Mutations in an antibody Fv directed at a Halomonas helix-turn-helix protein

The target was a helix-turn-helix domain-containing protein from Halomonas, possibly a single domain of it. The site consisted of two helical stretches, the short loop joining them, and a further helical patch later in the chain. Everything said here about structures and binding was predicted by computation, and none of it was measured.

Target sequence: MLNGSSVSDFVVKRQKELGLANADLANALGYSNHNVITMIRSGKTRLPLDKVRPMARVLDVDLAWLFRAVMSEYVPDTLAAIEQSLGAFTSQNERNLLEVWRHATDSSDPEITDELRKGFMSIMRLKEELAKP

Starting design: VH: DVQLQESGPSLVKPSQTLSLTCSVTGDSITRVAWSWIRKFPGNRLEYMGYVSYSGSTYYNPSLKSRISITRDTSKNQYYLDLNSVTTEDTATYYCANYLASYWGQGTLVTVSA VL: DIVLTQSPATLSVTPGNSVSLSCRASQSVGRALHWYQQKSHESPRLLIKYASTRASGIPSRFRGRGRGTRFRLSINSVETEDFGMYFCQQYLYDPETFGGGTKLEIK

Co-folded model of the target and the binder:
């Protein structure tokens, strides 16, 4: 048994759970020939990336989750590069700081002015002074 | 709760058309697909076809062009027509939702002269 | 068409004992397989979805397993209400097809 993450397995299971026939999926994806649905279900053909959004809608599943599942199966190195790039910009402590920032600014996303930049630097200098033995 | 009920004649003569109605309560026939399934003497089940939520149909090739499944969304009913019947079409006919979690009670249709 | 072969055709069991029913597909159907129970003069009842998931209201003594071409339905500690016919059904390929059934009867 797969780890339950195969796109084909998910489509077959979710489609049946929702009571949707192959013709229903074909219509939702804009295919006139539902034989393409049979090929996707059996794993003989990949779900095209431009069809992920309508598939997520008709299967009533989170779009981001389905995109990630599809990319993980079809283009795992591309997914890894994207996630490494996004994660490379923030650490856990940086994310914790962003929570404090968002709370303090009521999520208004204010511009970082020179005064605000100097304020941050002053806070960091004060933090260093308080840490001196 | 969803309920399905088959109705129609219990006796049909050979060469005639077998026509059945499935009345659905508790759900809309435009939400999901709905099926016809039959059980022959000797406990063999055959999937006959469905009408999808969009109104498209699928028919088992074993029935070729003899079968038609239609619906009336205003009455929340869907229908089976099977043309040119023979004694081999004698069976208990069931309507069911496509998941097959709800079935009608079934109606025995006998084809004889 | 996918042929589903169920065995045995008849299975006699004393209530309280456990049984296992077999369904073999002529080619892989992945996990797209349901199990149904049908008692005399009743409509079929969905028992197991997607090879192993119990349908709503189905007791835990019913368990399904398998994938590909070989599937089993287990009934632990059979109760008198469990006697009747059991069918498997594949829905990966059209036309959907059913097995010939296994009759579970009292020994």
């Amino acid at each position: 048994m797969l780890n339950g993450s195969s796109v084909s397995d998910f489509v077959v299971k979710r489609q049946k759970e929702l009571g949707l026939a192959n013709a229903d999926l074909a219509n939702a994806l804009g295919y006139s020939n539902h034989n393409v649905i049979t090929m996707i279900r059996s794993g003989k053909t990949r779900l095209p990336l431009d069809k992920v959004r309508p598939m997520a809608r008709v299967l009533d599943v989170d779009l981001a989750w389905l995109f990630r599942a599809v990319m993980s199966e079809y283009v795992p190195d591309t997914l890894a590069a994207i996630e490494q790039s996004l994660g490379a910009f923030t650490s856990q402590n940086e994310r914790n700081l962003l929570e404090v920032w968002r709370h303090a600014t009521d999520s208004s996303d204010p511009e970082i002015t020179d005064e605000l930049r100097k304020g941050f630097m002053s806070i960091m200098r004060l933090k260093e002074e308080l840490a001196k033995p | 709760d969803v309920q399905l009920q088959e109705s129609g004649p219990s006796l049909v003569k050979p060469s005639q058309t077998l026509s059945l109605t499935c009345s659905v309560t508790g759900d809309s026939i435009t939400r999901v697909a709905w099926s016809w399934i039959r059980k022959f003497p000797g406990n063999r089940l055959e999937y006959m076809g469905y009408v999808s939520y969009s109104g498209s149909t699928y028919y088992n090739p074993s029935l070729k062009s003899r079968i038609s499944i239609t619906r009336d969304t205003s009455k929340n009913q869907y229908y089976l027509d099977l043309n040119s019947v023979t004694t081999e079409d004698t069976a208990t006919y069931y309507c069911a939702n496509y998941l097959a979690s709800y079935w009608g009670q079934g109606t025995l249709v006998t084809v004889s002269a | 068409d996918i042929v589903l072969t169920q065995s045995p055709a008849t299975l006699s069991v004393t209530p309280g004992n456990s049984v296992s029913l077999s369904c073999r597909a002529s080619q892989s159907v992945g996990r797209a397989l349901h199990w149904y129970q049908q008692k005399s003069h009743e409509s079929p009842r969905l028992l197991i979805k997607y090879a192993s998931t119990r349908a709503s209201g189905i007791p835990s003594r019913f368990r399904g397993r398998g994938r590909g071409t070989r599937f089993r339905l287990s009934i632990n500690s059979v109760e008198t209400e469990d006697f009747g016919m059991y069918f498997c059904q594949q829905y990966l390929y059209d036309p959907e097809t059913f097995g010939g059934g296994t009759k579970l009867e009292i020994k």

The prefixes H: and L: mark the binder's heavy and light chains, and target residues have no prefix. Numbering is sequential along each chain rather than following an antibody scheme. In the starting model, both chains surrounded Lys16. The heavy chain also followed the target from Gly19 to Asp24, while the light chain covered Val12 and Lys13 and reached Thr38, Arg41 and Ser42.

The first step, L:His34→Trp, enlarged a CDR-L1 ring that rested against Lys16. The predicted effect was negative. Tryptophan still touched Lys16, and H:Leu99 gained a contact with Glu17, so the contacts did not explain the setback.

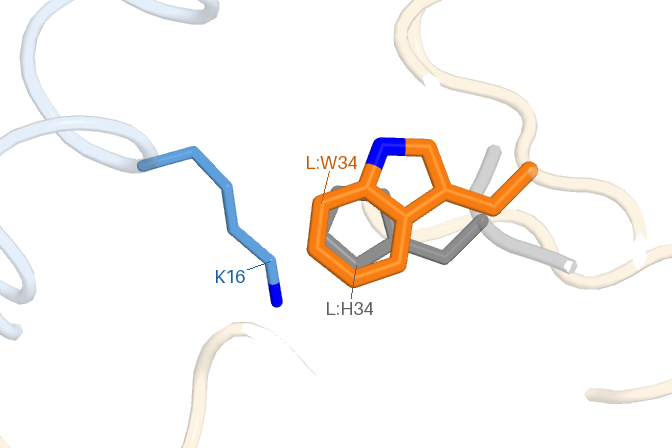
L:His34→Trp beside Lys16, with the old side chain in gray, the new one in orange and the target residue in blue. Here and below, any dashes link polar atoms that lie close in one sampled model; the text follows the consensus of the predictions, so the two can differ.

L:Tyr91→Leu altered a CDR-L3 residue that lay against Val12 and Lys16 and made a backbone hydrogen bond to Arg41. The variant came out far behind in the prediction. It could not be placed reliably on the target, which suggested that a shorter, branched hydrophobic group was no substitute for the ring.

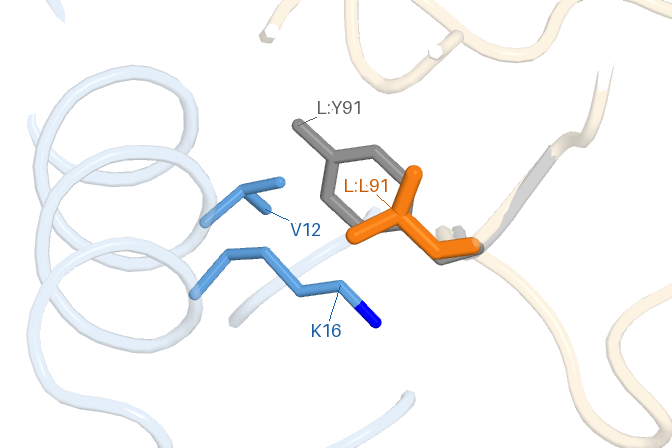
L:Tyr91→Leu laid onto the earlier design's pose, with Val12 and Lys16.

L:Tyr91→Gln put a flexible polar side chain at the same position by Val12 and Lys16. The predicted effect was strongly negative, and again no dependable pose emerged. Both results pointed to a need for tyrosine's broad aromatic face against the valine and the lysine's hydrocarbon stem.

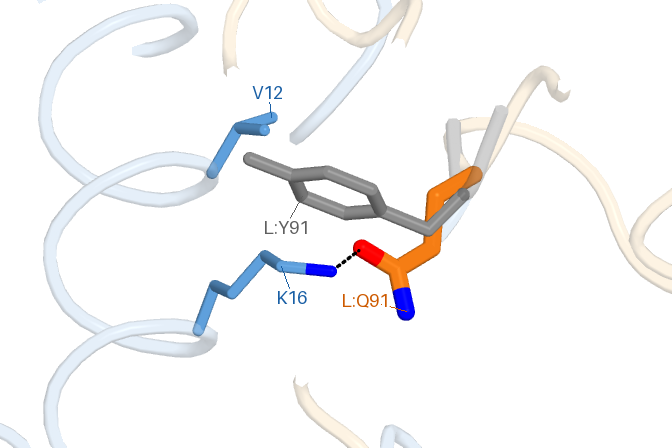
L:Tyr91→Gln with Val12 and Lys16.

In CDR-H3, H:Leu99→Pro replaced another side chain in contact with Lys16. This mutation fell far behind the starting design and left the binder's placement uncertain. Proline restricts the backbone and lacks an amide hydrogen, so it may have distorted the loop.

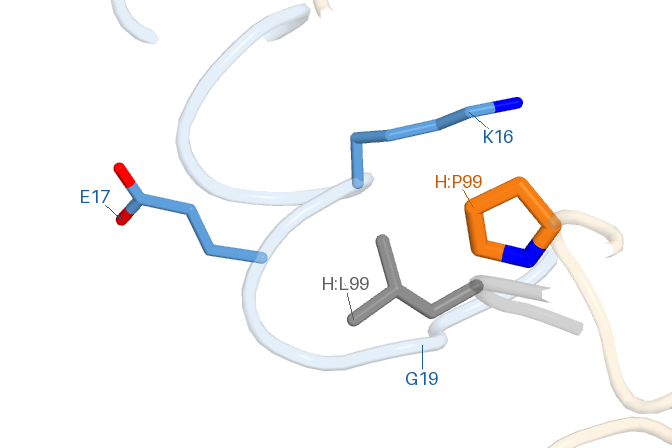
H:Leu99→Pro near Lys16, Glu17 and Gly19.

H:Leu99→Ala shortened that same neighbor of Lys16 to a methyl group. It came out ahead in the prediction and became the best design so far. Alanine only grazed Lys16, Glu17 and Gly19, and H:Tyr98 lost its contact with Ala21. The gain may therefore have come from relieved crowding rather than from extra packing.

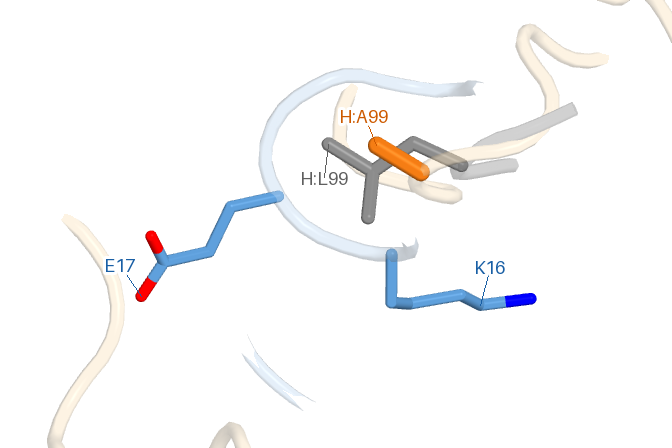
H:Leu99→Ala near Lys16 and Glu17.

On that background, H:Ala33→Asp added a charge to a CDR-H1 residue whose backbone was hydrogen-bonded to the backbone of Gly19. A large negative effect was predicted. The Gly19 bond survived, and new hydrogen bonds joined the aspartate to the Ala21 backbone and L:Asp94 to Asn22. However, the carboxylate sat close to Asp24, and H:Val32 lost contact with Gly19. Repulsion between the acids in a tight space probably outweighed the added bonds.

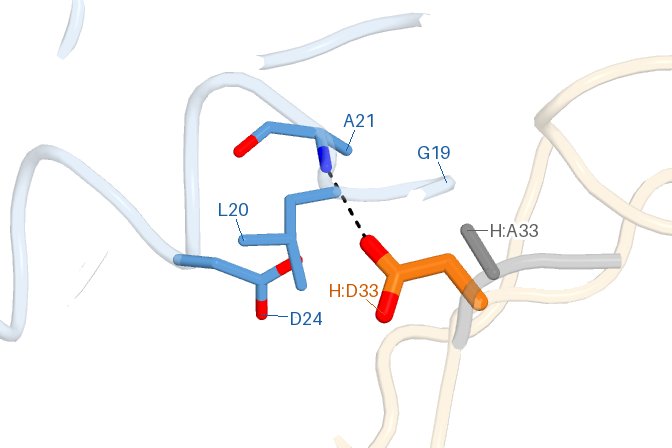
H:Ala33→Asp with Gly19, Leu20, Ala21 and Asp24.

H:Tyr50→Arg exchanged a CDR-H2 ring that leaned on Ala21 for a long basic side chain. The predicted effect was positive, and the mutation was kept. Arginine made only glancing contact with Ala21, while H:Tyr53 recovered a backbone hydrogen bond to Asp24 seen in the starting design. Positive charge may have suited the surroundings of Asp24, although no salt bridge appeared.

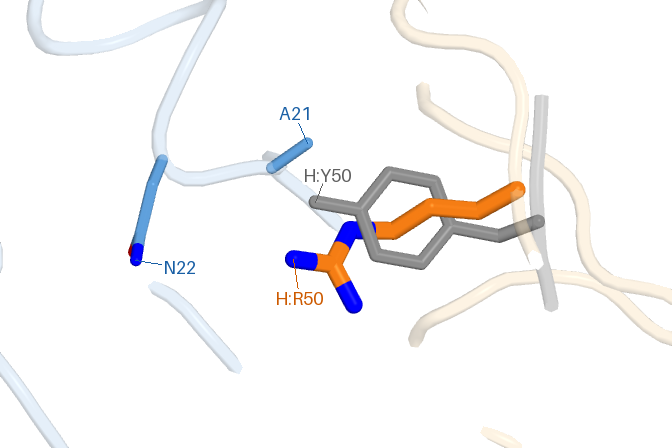
H:Tyr50→Arg near Ala21 and Asn22.

L:Glu96→Asn neutralized the CDR-L3 residue that formed a salt bridge with Lys16. The prediction put it far behind the best design so far, with no trustworthy pose. The shorter, uncharged amide could not reproduce the ion pair, which likely anchored the lysine between the two chains.

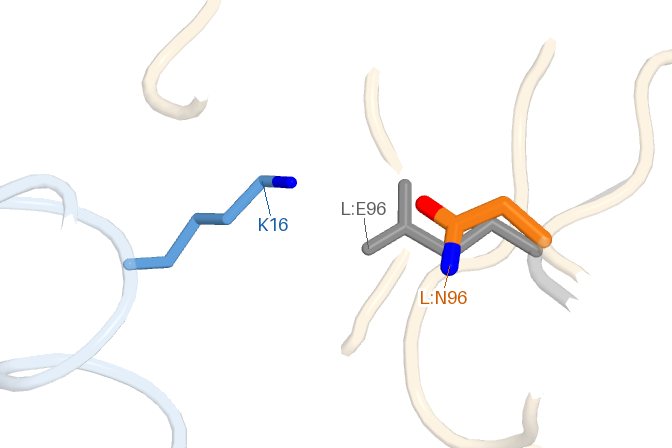
L:Glu96→Asn laid onto the earlier design's pose, with Lys16.

H:Tyr53→Trp enlarged a CDR-H2 residue that touched Leu20 and Asp24 and bonded to the latter through its backbone. The predicted effect was about neutral, and tyrosine stayed. Tryptophan kept the Asp24 interactions and added a hydrogen bond there, but it no longer lay against Leu20, perhaps an even trade.

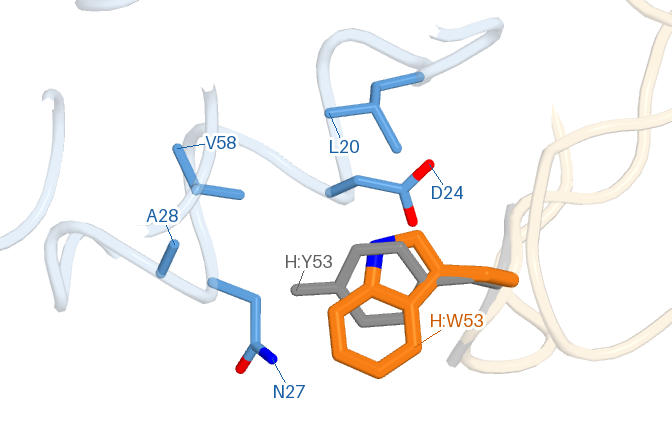
H:Tyr53→Trp with Leu20, Asp24, Asn27, Ala28 and Val58.

H:Tyr98→Asp changed a CDR-H3 residue that spanned Lys16, Gly19, Leu20 and Ala21 and made a backbone hydrogen bond to Lys16. This variant trailed by a wide margin in the prediction. Aspartate kept that bond and formed a salt bridge with Lys16, but the ring's packing vanished, as did the bond from H:Tyr53 to Asp24. Another ion pair apparently could not make up for uncovering the loop.

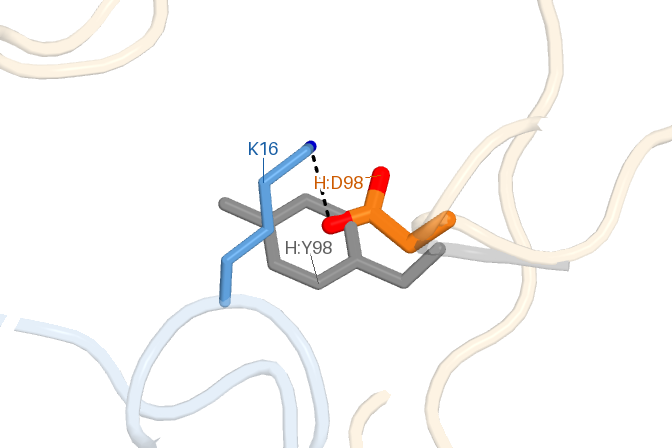
H:Tyr98→Asp beside Lys16, with the old binder laid onto the new pose.

H:Ala99→Asp placed an acid where alanine brushed Lys16, Glu17 and Gly19. It came out roughly level and was not adopted. Aspartate scarcely reached Lys16, and the binder shifted so that CDR-H1 engaged Glu17, through a salt bridge from H:Arg31, packing by H:Val32 and a backbone bond from H:Ala33. These gains seemed to offset lost contacts with Gly19, Leu20 and Asp24.

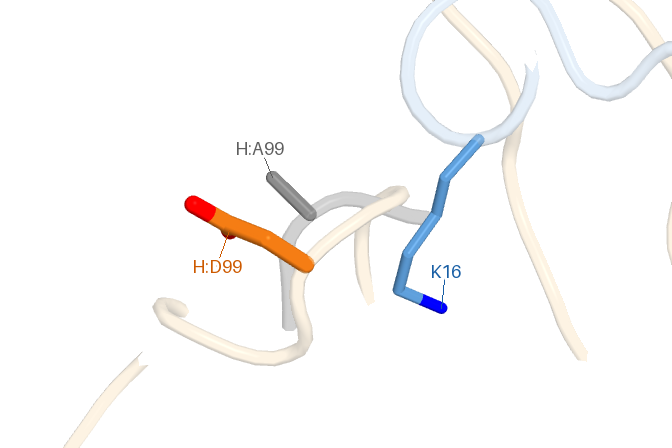
H:Ala99→Asp beside Lys16, with the old binder laid onto the new pose.

H:Tyr98→Trp set a larger ring in place of the tyrosine covering Lys16 and Gly19 to Ala21. The predicted effect was strongly negative. Tryptophan lay against Lys16 and Glu17, and the binder again moved toward Glu17, giving up hydrogen bonds to Gly19 and Asp24. A similar shift had been tolerated in the previous step, so the ring's lost fit against the loop was the likelier cause.

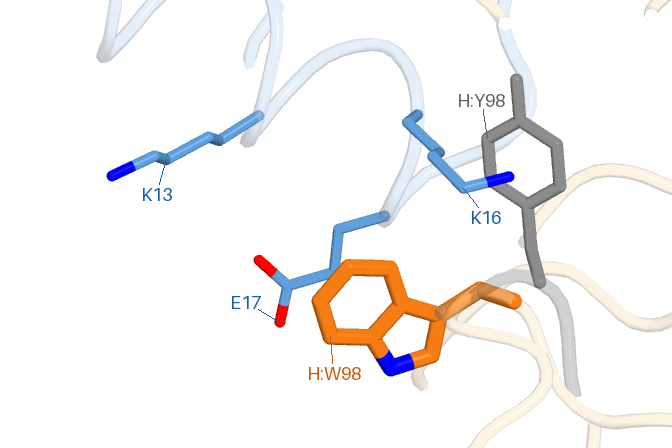
H:Tyr98→Trp with Lys13, Lys16 and Glu17, the old binder laid onto the new pose.

H:Tyr98→Lys swapped the same ring over Lys16 and the loop for a flexible, positively charged chain. It came out far behind in the prediction. Lysine retained the backbone bond and the Gly19 contact, but missed Leu20 and Ala21 and brought its charge close to Lys16. Repulsion probably compounded the loss of loop coverage common to all three replacements.

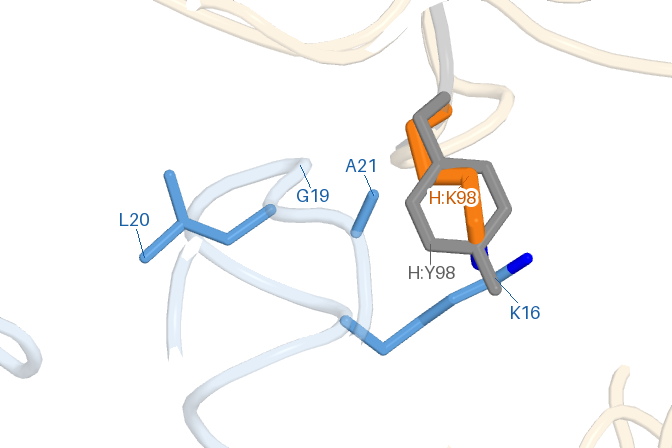
H:Tyr98→Lys with Lys16, Gly19, Leu20 and Ala21.

L:Leu92→His altered a CDR-L3 residue that nestled against Val12 and Arg41, with a backbone hydrogen bond to the arginine. The predicted effect was large and negative. Histidine gained hydrogen bonds to Asn22 and Thr38 but left Val12. The pose changed, breaking the bonds from H:Ala33 to Gly19 and from H:Ser52 to Asp24. Leucine's hydrophobic contact may have helped hold the whole Fv in register.

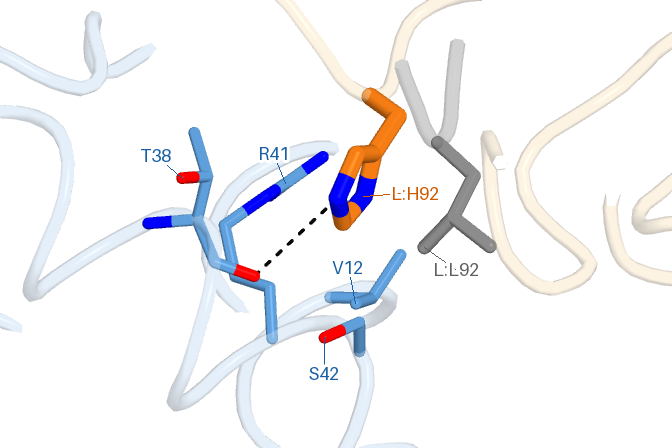
L:Leu92→His with Val12, Thr38, Arg41 and Ser42.

H:Tyr53→Arg introduced a positive charge at the position touching Leu20 and Asp24. This variant came out ahead in the prediction and was carried forward. Arginine made the same packing contacts and backbone bond as tyrosine, so these alone did not explain the gain. Longer-range attraction to Asp24 was a plausible contributor.

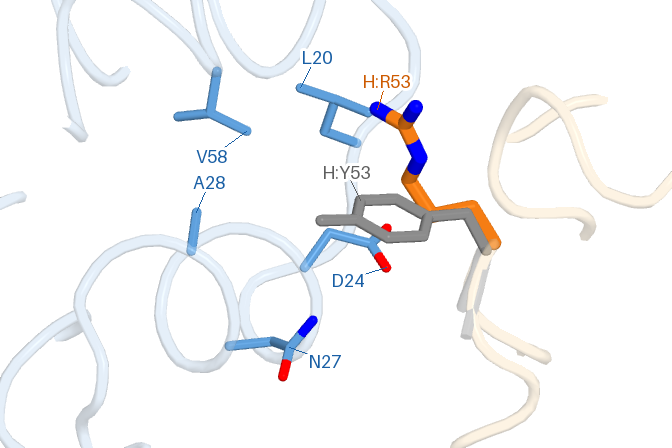
H:Tyr53→Arg with Leu20, Asp24, Asn27, Ala28 and Val58.

L:Tyr93→Ala removed a CDR-L3 ring that rested on Thr38 and Ser42. The prediction was essentially unchanged, and tyrosine was retained. Alanine had no consistent contact with the target, and L:Leu92 stopped packing against Arg41, suggesting that side-chain packing on this patch contributed little.

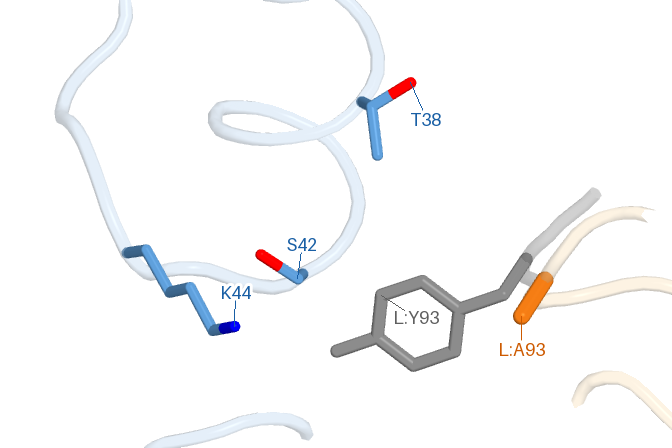
L:Tyr93→Ala near Thr38, Ser42 and Lys44.

H:Ala33→Val added bulk to the residue that bonded to the Gly19 backbone and by now also touched Ala21. It landed far behind in the prediction. Valine kept the bond and contacted Gly19, Leu20 and Ala21, but H:Ser52 and H:Arg53 both lost their hydrogen bonds to Asp24. As with aspartate, a side chain larger than alanine appeared to disturb neighboring contacts.

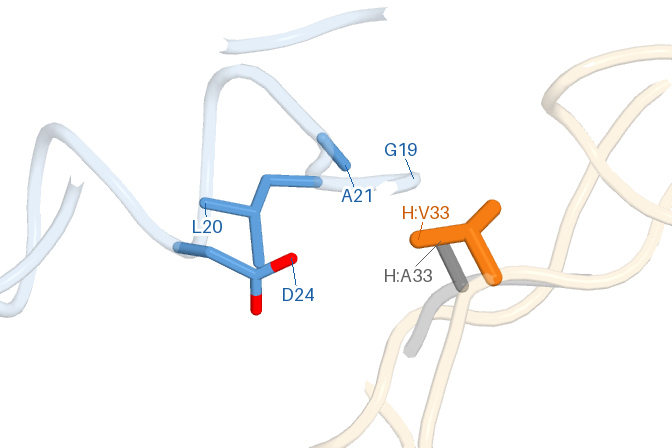
H:Ala33→Val with Gly19, Leu20, Ala21 and Asp24.

The best design overall combined H:Leu99→Ala, H:Tyr50→Arg and H:Tyr53→Arg with an unchanged light chain. It came out far ahead of the starting design in the prediction, and its interface was modelled with confidence.

Final design: VH: DVQLQESGPSLVKPSQTLSLTCSVTGDSITRVAWSWIRKFPGNRLEYMGRVSRSGSTYYNPSLKSRISITRDTSKNQYYLDLNSVTTEDTATYYCANYAASYWGQGTLVTVSA VL: DIVLTQSPATLSVTPGNSVSLSCRASQSVGRALHWYQQKSHESPRLLIKYASTRASGIPSRFRGRGRGTRFRLSINSVETEDFGMYFCQQYLYDPETFGGGTKLEIK

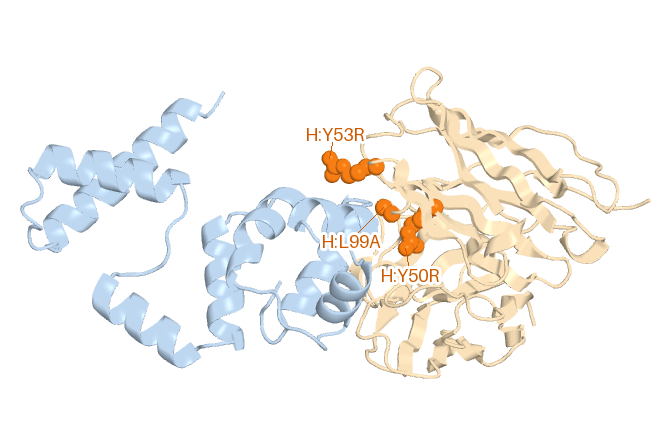
The whole final complex, with the target in pale blue, the binder in pale orange and the side chains that differ from the start as orange spheres.

Overall, the predictions favored a binder that enclosed Lys16 and lay closely along the loop from Gly19 to Ala21. The positions that appeared to carry the interface were L:Glu96, an acid paired with Lys16; L:Tyr91, an aromatic ring against Val12 and Lys16; L:Leu92, a hydrophobic partner for Val12; and H:Tyr98, a ring sized to cover both the lysine and the loop. Alanine was preferred at H:33, a small residue other than proline at H:99, and arginine at H:50 and H:53, on the side facing Asp24. The ring at L:93 was dispensable.

The predictions disfavored extra bulk at H:33 or L:34, like charges beside Lys16 or Asp24, and every tested replacement of the two central tyrosines. New hydrogen bonds or salt bridges brought no predicted benefit when they came at the expense of the existing fit along the loop.